# Antibody Fv variants against a nuclear transport factor 2 family protein

An aspartate in a short loop between two helices marked the centre of this site on a nuclear transport factor 2 family protein from Gammaproteobacteria. Both antibody domains, VH and VL, reached it in the starting design. All structures and changes in binding described here were computed, and none was checked by experiment.

Target sequence: MSKELELAKYYFDLSNTSDFTAIATLFDEKSTFCTRNLDYFIGVKNIMSMQKAHHGSYQKLHWEVTTVEEVKSGVIRFEFDFSGLNKVNELIQFSGIEYVVIRDGIIRHIDIRSA

Starting design: VH: QVQLQQSGPGLVKPSGTLSLTCAVSGASLSDYQYFSWVRQSPGRGLEWIGGILTTGRTVYSPSLKSRVTMSVDQPKNQFSLHLTSVTAADTAVYYCARKRPGFDYWGQGTLVTVSS VL: DIQLTQSPSSLSVSVGDRVTITCRASQAISNALAWYQQKPGKAPKLLLYAADTLGSGVPSRFSGSGSGTDFTLTISSLQPEDFATYYCQHHYDGYFFGGGTKVEIK

Backbone model:
């Protein structure tokens, strides 16, 4: 198993535990993140602020990975089912596809699409 | 089974540098893994010092970041802590730990005393 | 910094008792809370993470609940080996520990 695949899986584990201090070590000032709503973020500070706001809107949340594959060297494709209980006890669910692009131990780009 | 074995001097002079090493077995530091140092004292309780990804990327506690350096030695399968300009307030038991979802493996602890 | 307040600071209890320990965060931290057990002279041991997920090899009598600011560790039926100090710790922004709760024999 490649080091890049292991790092991408670790990122998902960290996301599922809302461990933003550890997540921040995986990005840098040039990293980019595109959400499934086409919101685009540049830099670890902006990415972390967006992720904290997203996780903070839920009482509980979970990304259940259904498929993971390194489709090119350093390019990992995840399929996942998201579930989250928001602050008014509504269950929010959707399925998605996430590309995690890694170079030199840094997540260069994350791209999320609806399934 | 991951095991963490600490080493380093237990006595440091004021204004000196505290240096500790954590040897890892059961996992390779050439893989991407996250390790930390945590200290514990009667007056301050448990306090996270900083973390290091085995790529060399670090994050330090804001209160200590001006005095702390961490590093990974992949050939020796070890990571290290250096804390400079120590005072009596730095006297504590120091632990290394692996971060997976939580701090799931810990070293045995090293009491470091800063002598006056 | 996000502060954690544990209560109570100590408990006197008997084997078989249900034990409840609470941890309150100074601001919302989603589910980013872990619980540790520590015995004298030993390193902390991970019990739970992400508020309610059991660590590897942890007995099912330990459980966690809560989200946002209010979190609870429960021991359903205290065993003799459970007399220890328990710490909460958030992993949302930095890693901060609560002050601990000492669980001791009545």
């Amino acid at each position: 198993m490649s080091k890049e695949l292991e790092l991408a899986k670790y990122y998902f584990d960290l996301s599922n535990t809302s461990d933003f201090t550890a997540i921040a070590t995986l990005f840098d000032e040039k990293s980019t993140f595109c959400t499934r709503n086409l919101d685009y973020f540049i830099g670890v500070k902006n990415i972390m602020s967006m992720q904290k706001a997203h996780h903070g809107s839920y009482q509980k949340l979970h990304w259940e990975v259904t498929t993971v594959e390194e489709v090119k060297s350093g390019v990992i494709r995840f399929e996942f089912d998201f579930s989250g209980l928001n602050k008014v006890n509504e269950l929010i669910q959707f399925s998605g596809i996430e590309y995690v692009v890694i170079r030199d131990g840094i997540i260069r780009h994350i791209d999320i699409r609806s399934a | 089974q991951v095991q963490l074995q600490q080493s380093g001097p237990g006595l440091v002079k004021p204004s000196g540098t505290l240096s500790l090493t954590c040897a890892v077995s059961g996992a390779s530091l050439s893989d991407y893994q996250y390790f930390s140092w945590v200290r514990q004292s009667p007056g301050r309780g448990l306090e996270w010092i900083g973390g290091i990804l085995t790529t060399g990327r670090t994050v330090y506690s804001p209160s200590l970041k001006s005095r702390v350096t961490m590093s990974v030695d992949q050939p020796k399968n070890q990571f290290s802590l250096h804390l400079t300009s120590v005072t009596a307030a730095d006297t504590a038991v120091y632990y290394c730990a692996r971060k997976r979802p939580g701090f799931d493996y810990w070293g045995q602890g090293t009491l470091v005393t800063v002598s006056s | 910094d996000i502060q954690l307040t544990q209560s109570p600071s100590s408990l006197s209890v008997s084997v078989g008792d249900r034990v409840t320990i609470t941890c309150r965060a100074s601001q919302a931290i989603s589910n980013a809370l872990a619980w540790y057990q520590q015995k004298p002279g030993k390193a902390p041991k991970l019990l739970l993470y992400a508020a309610d997920t059991l660590g590897s090899g942890v007995p099912s009598r330990f459980s966690g609940s809560g989200s946002g600011t209010d979190f609870t560790l429960t021991i359903s039926s205290l065993q003799p080996e459970d007399f220890a100090t328990y710490y909460c710790q958030h992993h949302y922004d930095g890693y901060f520990f609560g002050g601990g709760t000492k669980v001791e024999i009545k």

Numbering runs sequentially along each chain, not by an antibody scheme. Residues marked VH or VL belong to the binder. Each variant was built on and compared with the parent, the best design up to that point.

Variant 1. VH arginine 57 to lysine was combined with VL histidine 91 to arginine. The original arginine hydrogen-bonded to the backbone of target Thr25 and Phe27, and the histidine to that of Thr17. Predicted affinity was essentially unchanged, so the parent stayed. VL Arg91 gained a salt bridge to the central target Asp19 and backbone bonds to Phe20 and Thr21, while VH Lys57 merely rested against Thr25. Gains and losses may have cancelled.

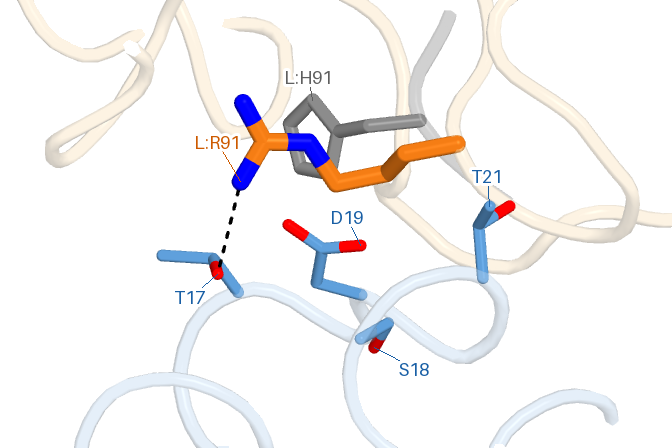
VL histidine 91 to arginine beside target Thr17, Ser18, Asp19 and Thr21, with the old side chain gray, the new one orange and the target blue. These views use one predicted model apiece and draw its polar contacts as dashes; the text counts only contacts that most of the models share.

Variant 2. The replacement was VL tyrosine 92 to tryptophan, in CDR-L3. The tyrosine lay against target Ser18, Phe20 and Lys52 and hydrogen-bonded to the Lys52 backbone. This variant came out ahead in the prediction and became the parent. Tryptophan gave up that bond but kept the packing and also reached target His55, suggesting that broader aromatic coverage was worth more here.

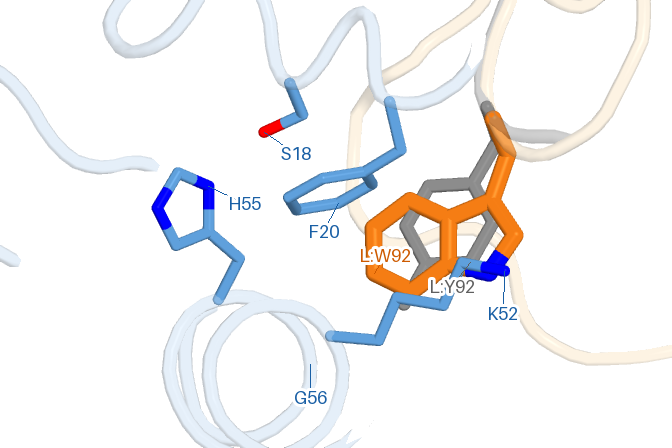
VL tyrosine 92 to tryptophan with target Ser18, Phe20, Lys52 and His55.

Variant 3. VL glycine 94 to proline altered a CDR-L3 residue whose backbone hydrogen-bonded to target Thr21. The prediction hardly moved, and proline was not kept. Lacking an amide hydrogen, it lost the bond and only grazed Thr21. VL Trp92 formed backbone bonds to that threonine instead, which possibly compensated.

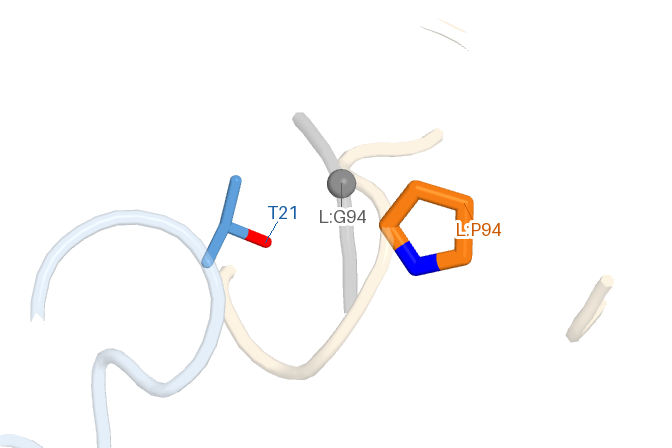
VL glycine 94 to proline next to target Thr21.

Variant 4. This variant paired VH arginine 57 to tyrosine with VL serine 30 to tyrosine. The arginine bonded to the target backbone at Thr25 and Phe27, the serine at His55 and Tyr58. Predicted affinity decreased sharply, and both were discarded. VH Tyr57 lay against target Thr25 and Ile106, while VL Tyr30 touched Ser18 and His55 and bonded to the Leu61 backbone. Other VH contacts with target Lys3, Thr21 and Ala22 disappeared, so one or both rings may have disturbed the seating of the Fv.

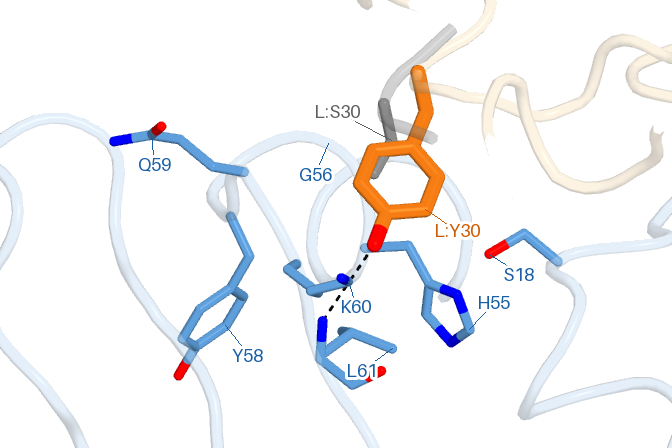
VL serine 30 to tyrosine near target Ser18, His55, Tyr58 and Leu61.

Variant 5. VH arginine 57 to serine accompanied VL tyrosine 95 to lysine. The arginine held its two target backbone bonds; the tyrosine packed against target Asp19 and Thr21 and hydrogen-bonded to Asp19 and the Ala22 backbone. The pair came out far behind in the prediction and was dropped. VH Ser57 only touched Thr25. VL Lys95 made a salt bridge with Asp19 and still met Thr21, but lost the Ala22 bond. A flexible charge was probably a poor substitute for the ring and hydroxyl, though neither replacement was tested alone.

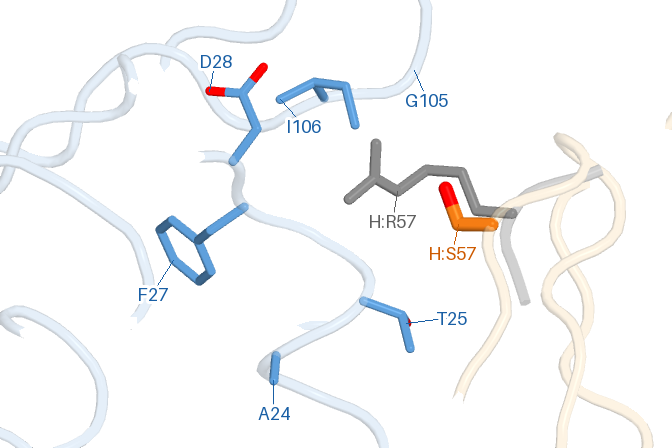
VH arginine 57 to serine near target Thr25 and Phe27.

Variant 6. VH serine 30 to lysine changed a CDR-H1 residue that bonded through its backbone to target Lys3. The variant finished level with the parent in the prediction and was set aside. Lysine made the same bond, as expected for a contact that does not use the side chain.

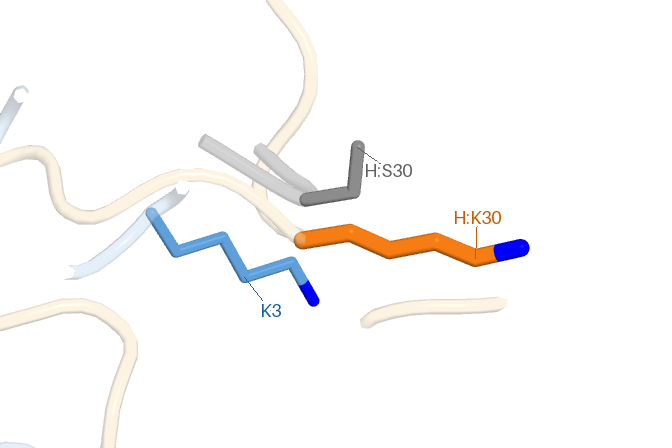
VH serine 30 to lysine beside target Lys3.

Variant 7. VL aspartate 93 to glutamate lengthened a side chain that packed against target Lys52 and formed a salt bridge with it. Predicted affinity held steady, and the parent was retained. Glutamate preserved the bridge, presumably because the flexible lysine could meet either acid.

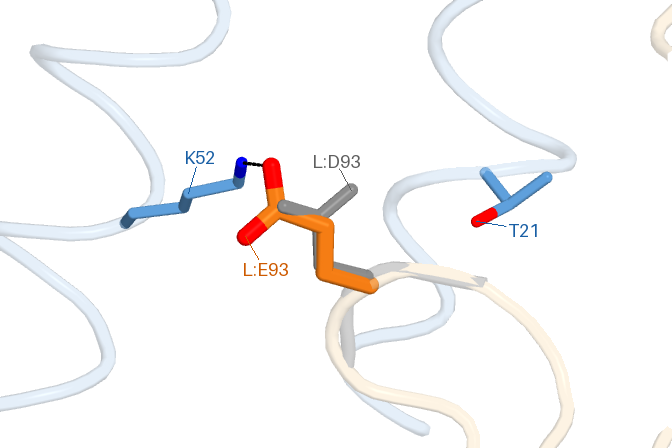
VL aspartate 93 to glutamate with target Thr21 and Lys52.

Variant 8. The replacements were VH tyrosine 32 to valine, VL serine 30 to threonine and VL aspartate 52 to asparagine. The tyrosine covered target Lys3, Leu7 and Gly105, the serine bonded to the His55 and Tyr58 backbone, and the aspartate paired with Lys60. No clear difference was predicted, and none was kept. Valine contacted target Glu6 and Leu7, threonine leaned on His55, and asparagine scarcely reached Lys60. The lost contacts may have been minor, or offset by new ones, including VH Leu53 against target Tyr10.

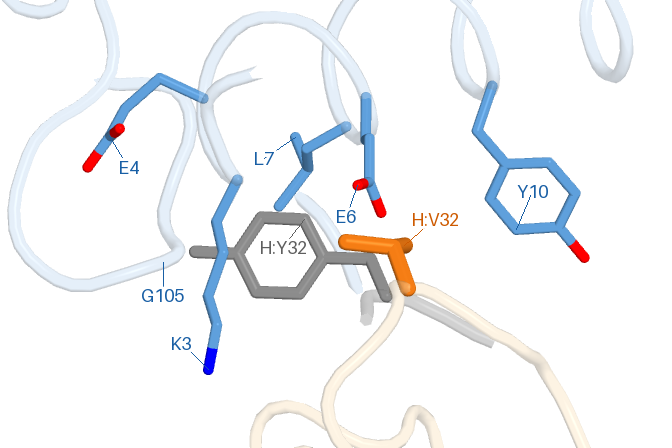
VH tyrosine 32 to valine near target Lys3, Glu6, Leu7 and Gly105.

Variant 9. VH arginine 57 to lysine was tried with VL tyrosine 95 to histidine. The arginine bonded to the target backbone at Thr25 and Phe27, and the tyrosine engaged Asp19, Thr21 and Ala22. Predicted affinity decreased, leaving the parent in place. VH Lys57 kept the Phe27 bond, whereas VL His95 retained only packing against Thr21. Since the lysine had been tolerated in variant 1, the shorter ring's loss of Asp19 and Ala22 was the likelier cause.

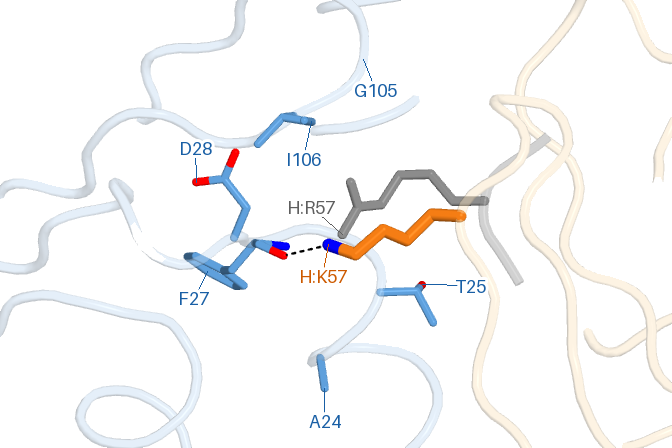
VH arginine 57 to lysine near target Thr25 and Phe27.

Variant 10. VH glutamine 33 to phenylalanine was joined by VL histidine 91 to serine. The glutamine had no stable target contact, while the histidine packed and hydrogen-bonded at target Thr17. Predicted affinity increased, and both were carried forward. VH Phe33 lay against target Glu6, Leu7 and Tyr10. VL Ser91 touched Asp19 and made backbone bonds to Phe20 and Thr21, and VH Arg100 gained a salt bridge to target Asp13. Added nonpolar coverage, a closer fit of CDR-L3, or both could explain the gain.

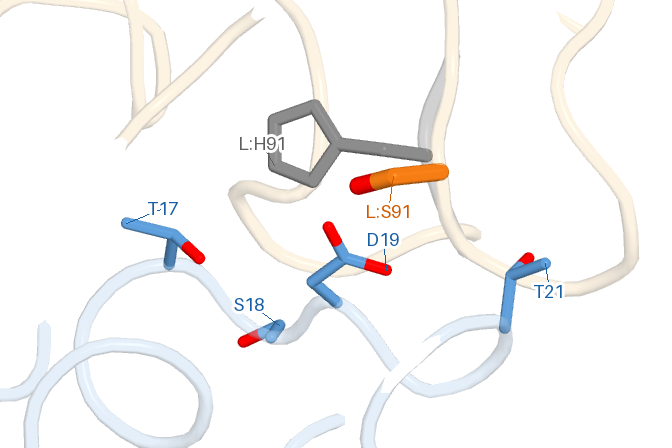
VL histidine 91 to serine with target Thr17, Ser18, Asp19 and Thr21.

Variant 11. VL aspartate 93 to glutamate was repeated on the new parent, where the aspartate only brushed target Thr21 and Lys52. The prediction again showed a tie, and aspartate stayed. Glutamate restored the Lys52 salt bridge, but VH Arg100 lost its bridge to target Asp13, perhaps an even trade.

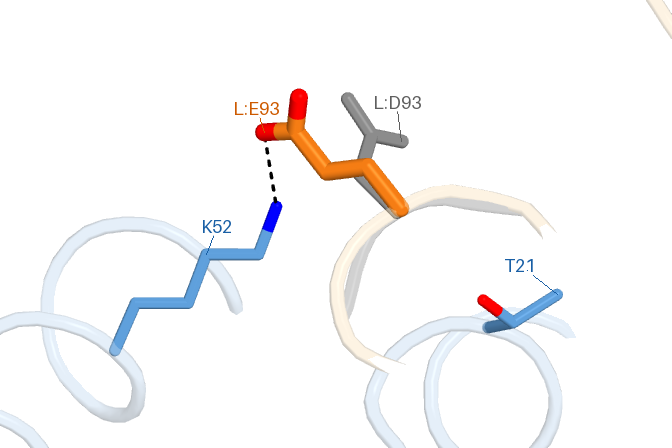
VL aspartate 93 to glutamate beside target Thr21 and Lys52.

Variant 12. This variant combined VH tyrosine 34 to phenylalanine, VL aspartate 52 to glutamate and VL serine 91 to threonine. The tyrosine touched target Tyr10 and Ala22, the aspartate paired with Lys60, and the serine met Asp19 through Thr21. Predicted affinity remained about the same, so the parent stood. Phenylalanine kept only Ala22, glutamate kept the salt bridge, and threonine added a bond to the target Ser18 backbone. These conservative replacements apparently preserved most of what mattered.

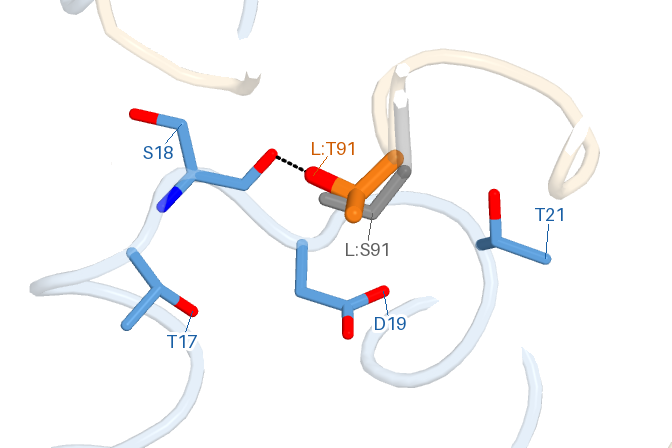
VL serine 91 to threonine with target Ser18, Asp19 and Thr21.

Variant 13. VL alanine 50 to glutamine was made together with VL tryptophan 92 to glutamate. The alanine sat against target Thr17, and the tryptophan spanned Ser18, Phe20, Lys52 and His55. The variant fell far behind in the prediction and was not kept. Glutamine traded its packing for a bond to the target Asn16 backbone. Glutamate touched only Phe20, with no bridge to Lys52. Losing the aromatic cover was probably costly, in line with variant 2, although the glutamine may have contributed.

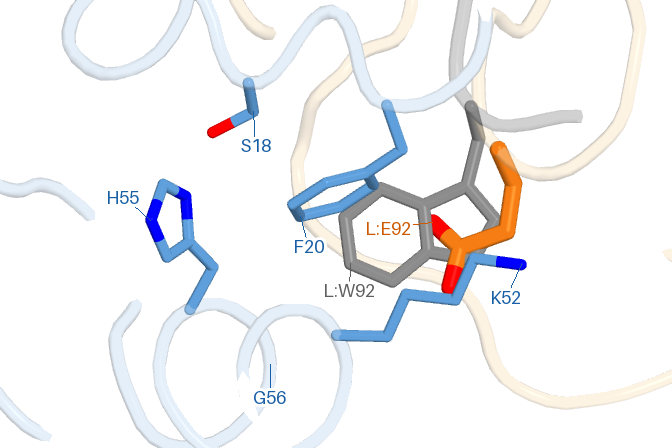
VL tryptophan 92 to glutamate with target Ser18, Phe20, Lys52 and His55.

Variant 14. The replacements, all in VH, were tyrosine 34 to tryptophan, arginine 57 to serine and lysine 99 to leucine. The tyrosine touched target Tyr10 and Ala22, the arginine bonded to the Thr25 and Phe27 backbone, and the lysine formed a salt bridge with Asp19. Together they came out ahead in the prediction and formed the new parent. Tryptophan added packing and a hydrogen bond at target Thr25, which serine barely reached. Leucine kept the lysine's backbone bond to target Tyr10 and packed against Leu14. Nonpolar contact may have outweighed the lost polar bonds, but individual shares were unresolved. That serine was tolerated here pointed to VL Lys95 as the problem in variant 5.

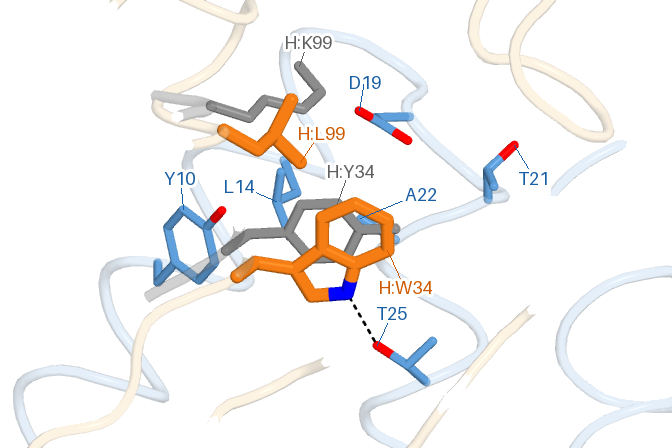
VH tyrosine 34 to tryptophan and lysine 99 to leucine near target Tyr10, Leu14, Asp19, Ala22 and Thr25.

Variant 15. VH tryptophan 34 to glycine and VH serine 57 to arginine were combined with VL threonine 53 to serine. The tryptophan covered target Tyr10, Ala22 and Thr25, the serine grazed Thr25, and the threonine had no stable contact. Predicted affinity showed little change, and the parent was retained. Glycine made a backbone bond to target Tyr10, arginine regained the Thr25 backbone, and VL Ser53 made no lasting contact. The contacts did not fully explain why losing so large a ring was tolerated.

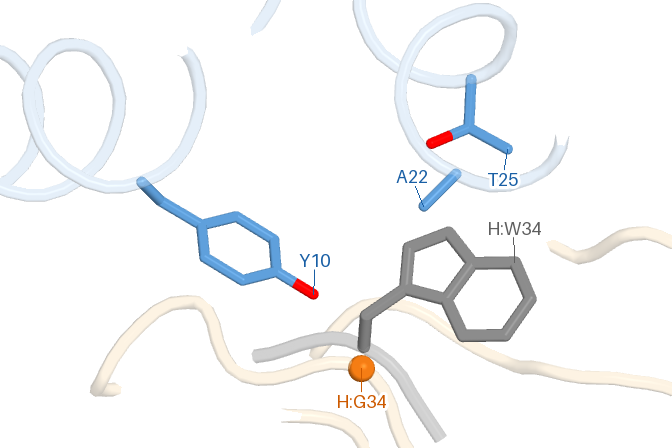
VH tryptophan 34 to glycine near target Tyr10, Ala22 and Thr25.

Variant 14 was the best design overall, far ahead of the start in the prediction and with a confidently modelled interface. It carried VL Trp92 from variant 2, VH Phe33 and VL Ser91 from variant 10, and its own VH Trp34, Ser57 and Leu99.

Final design: VH: QVQLQQSGPGLVKPSGTLSLTCAVSGASLSDYFWFSWVRQSPGRGLEWIGGILTTGSTVYSPSLKSRVTMSVDQPKNQFSLHLTSVTAADTAVYYCARLRPGFDYWGQGTLVTVSS VL: DIQLTQSPSSLSVSVGDRVTITCRASQAISNALAWYQQKPGKAPKLLLYAADTLGSGVPSRFSGSGSGTDFTLTISSLQPEDFATYYCQHSWDGYFFGGGTKVEIK

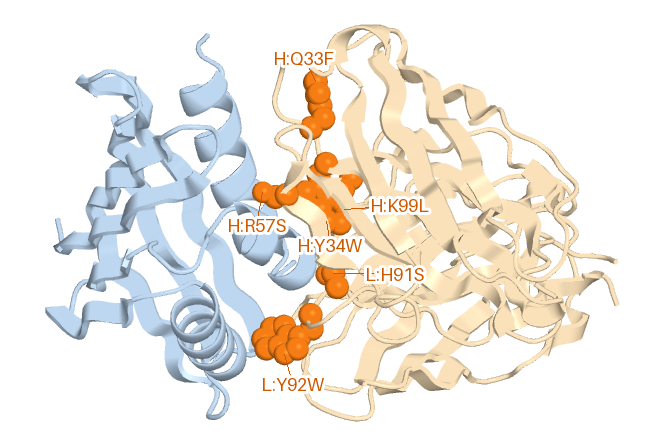
The whole final complex, with the target pale blue, the binder pale orange and side chains that differ from the start as orange spheres.

The predictions favored a binder anchored by CDR-L3 on the target stretch from Ser18 to Ala22. The clearest preference was for a large aromatic at VL 92, covering target Phe20, Lys52 and His55. Tyrosine suited VL 95, where it could bond to both target Asp19 and Ala22, and serine or threonine suited VL 91, whose backbone met Phe20 and Thr21.

In VH, the predictions favored nonpolar side chains facing target Tyr10, Leu14 and Thr25, as at positions 34 and 99. That evidence came from combined replacements: VH Trp34 was not shown to be essential, and VH Phe33 had no steady contact in the final model. VH 30 and 57 and VL 52 and 93 accepted more than one side chain, and added salt bridges brought no reliable predicted gain. The changes to avoid, each seen only in a paired replacement, were an acid at VL 92, lysine or histidine at VL 95, and tyrosines at VH 57 and VL 30 together.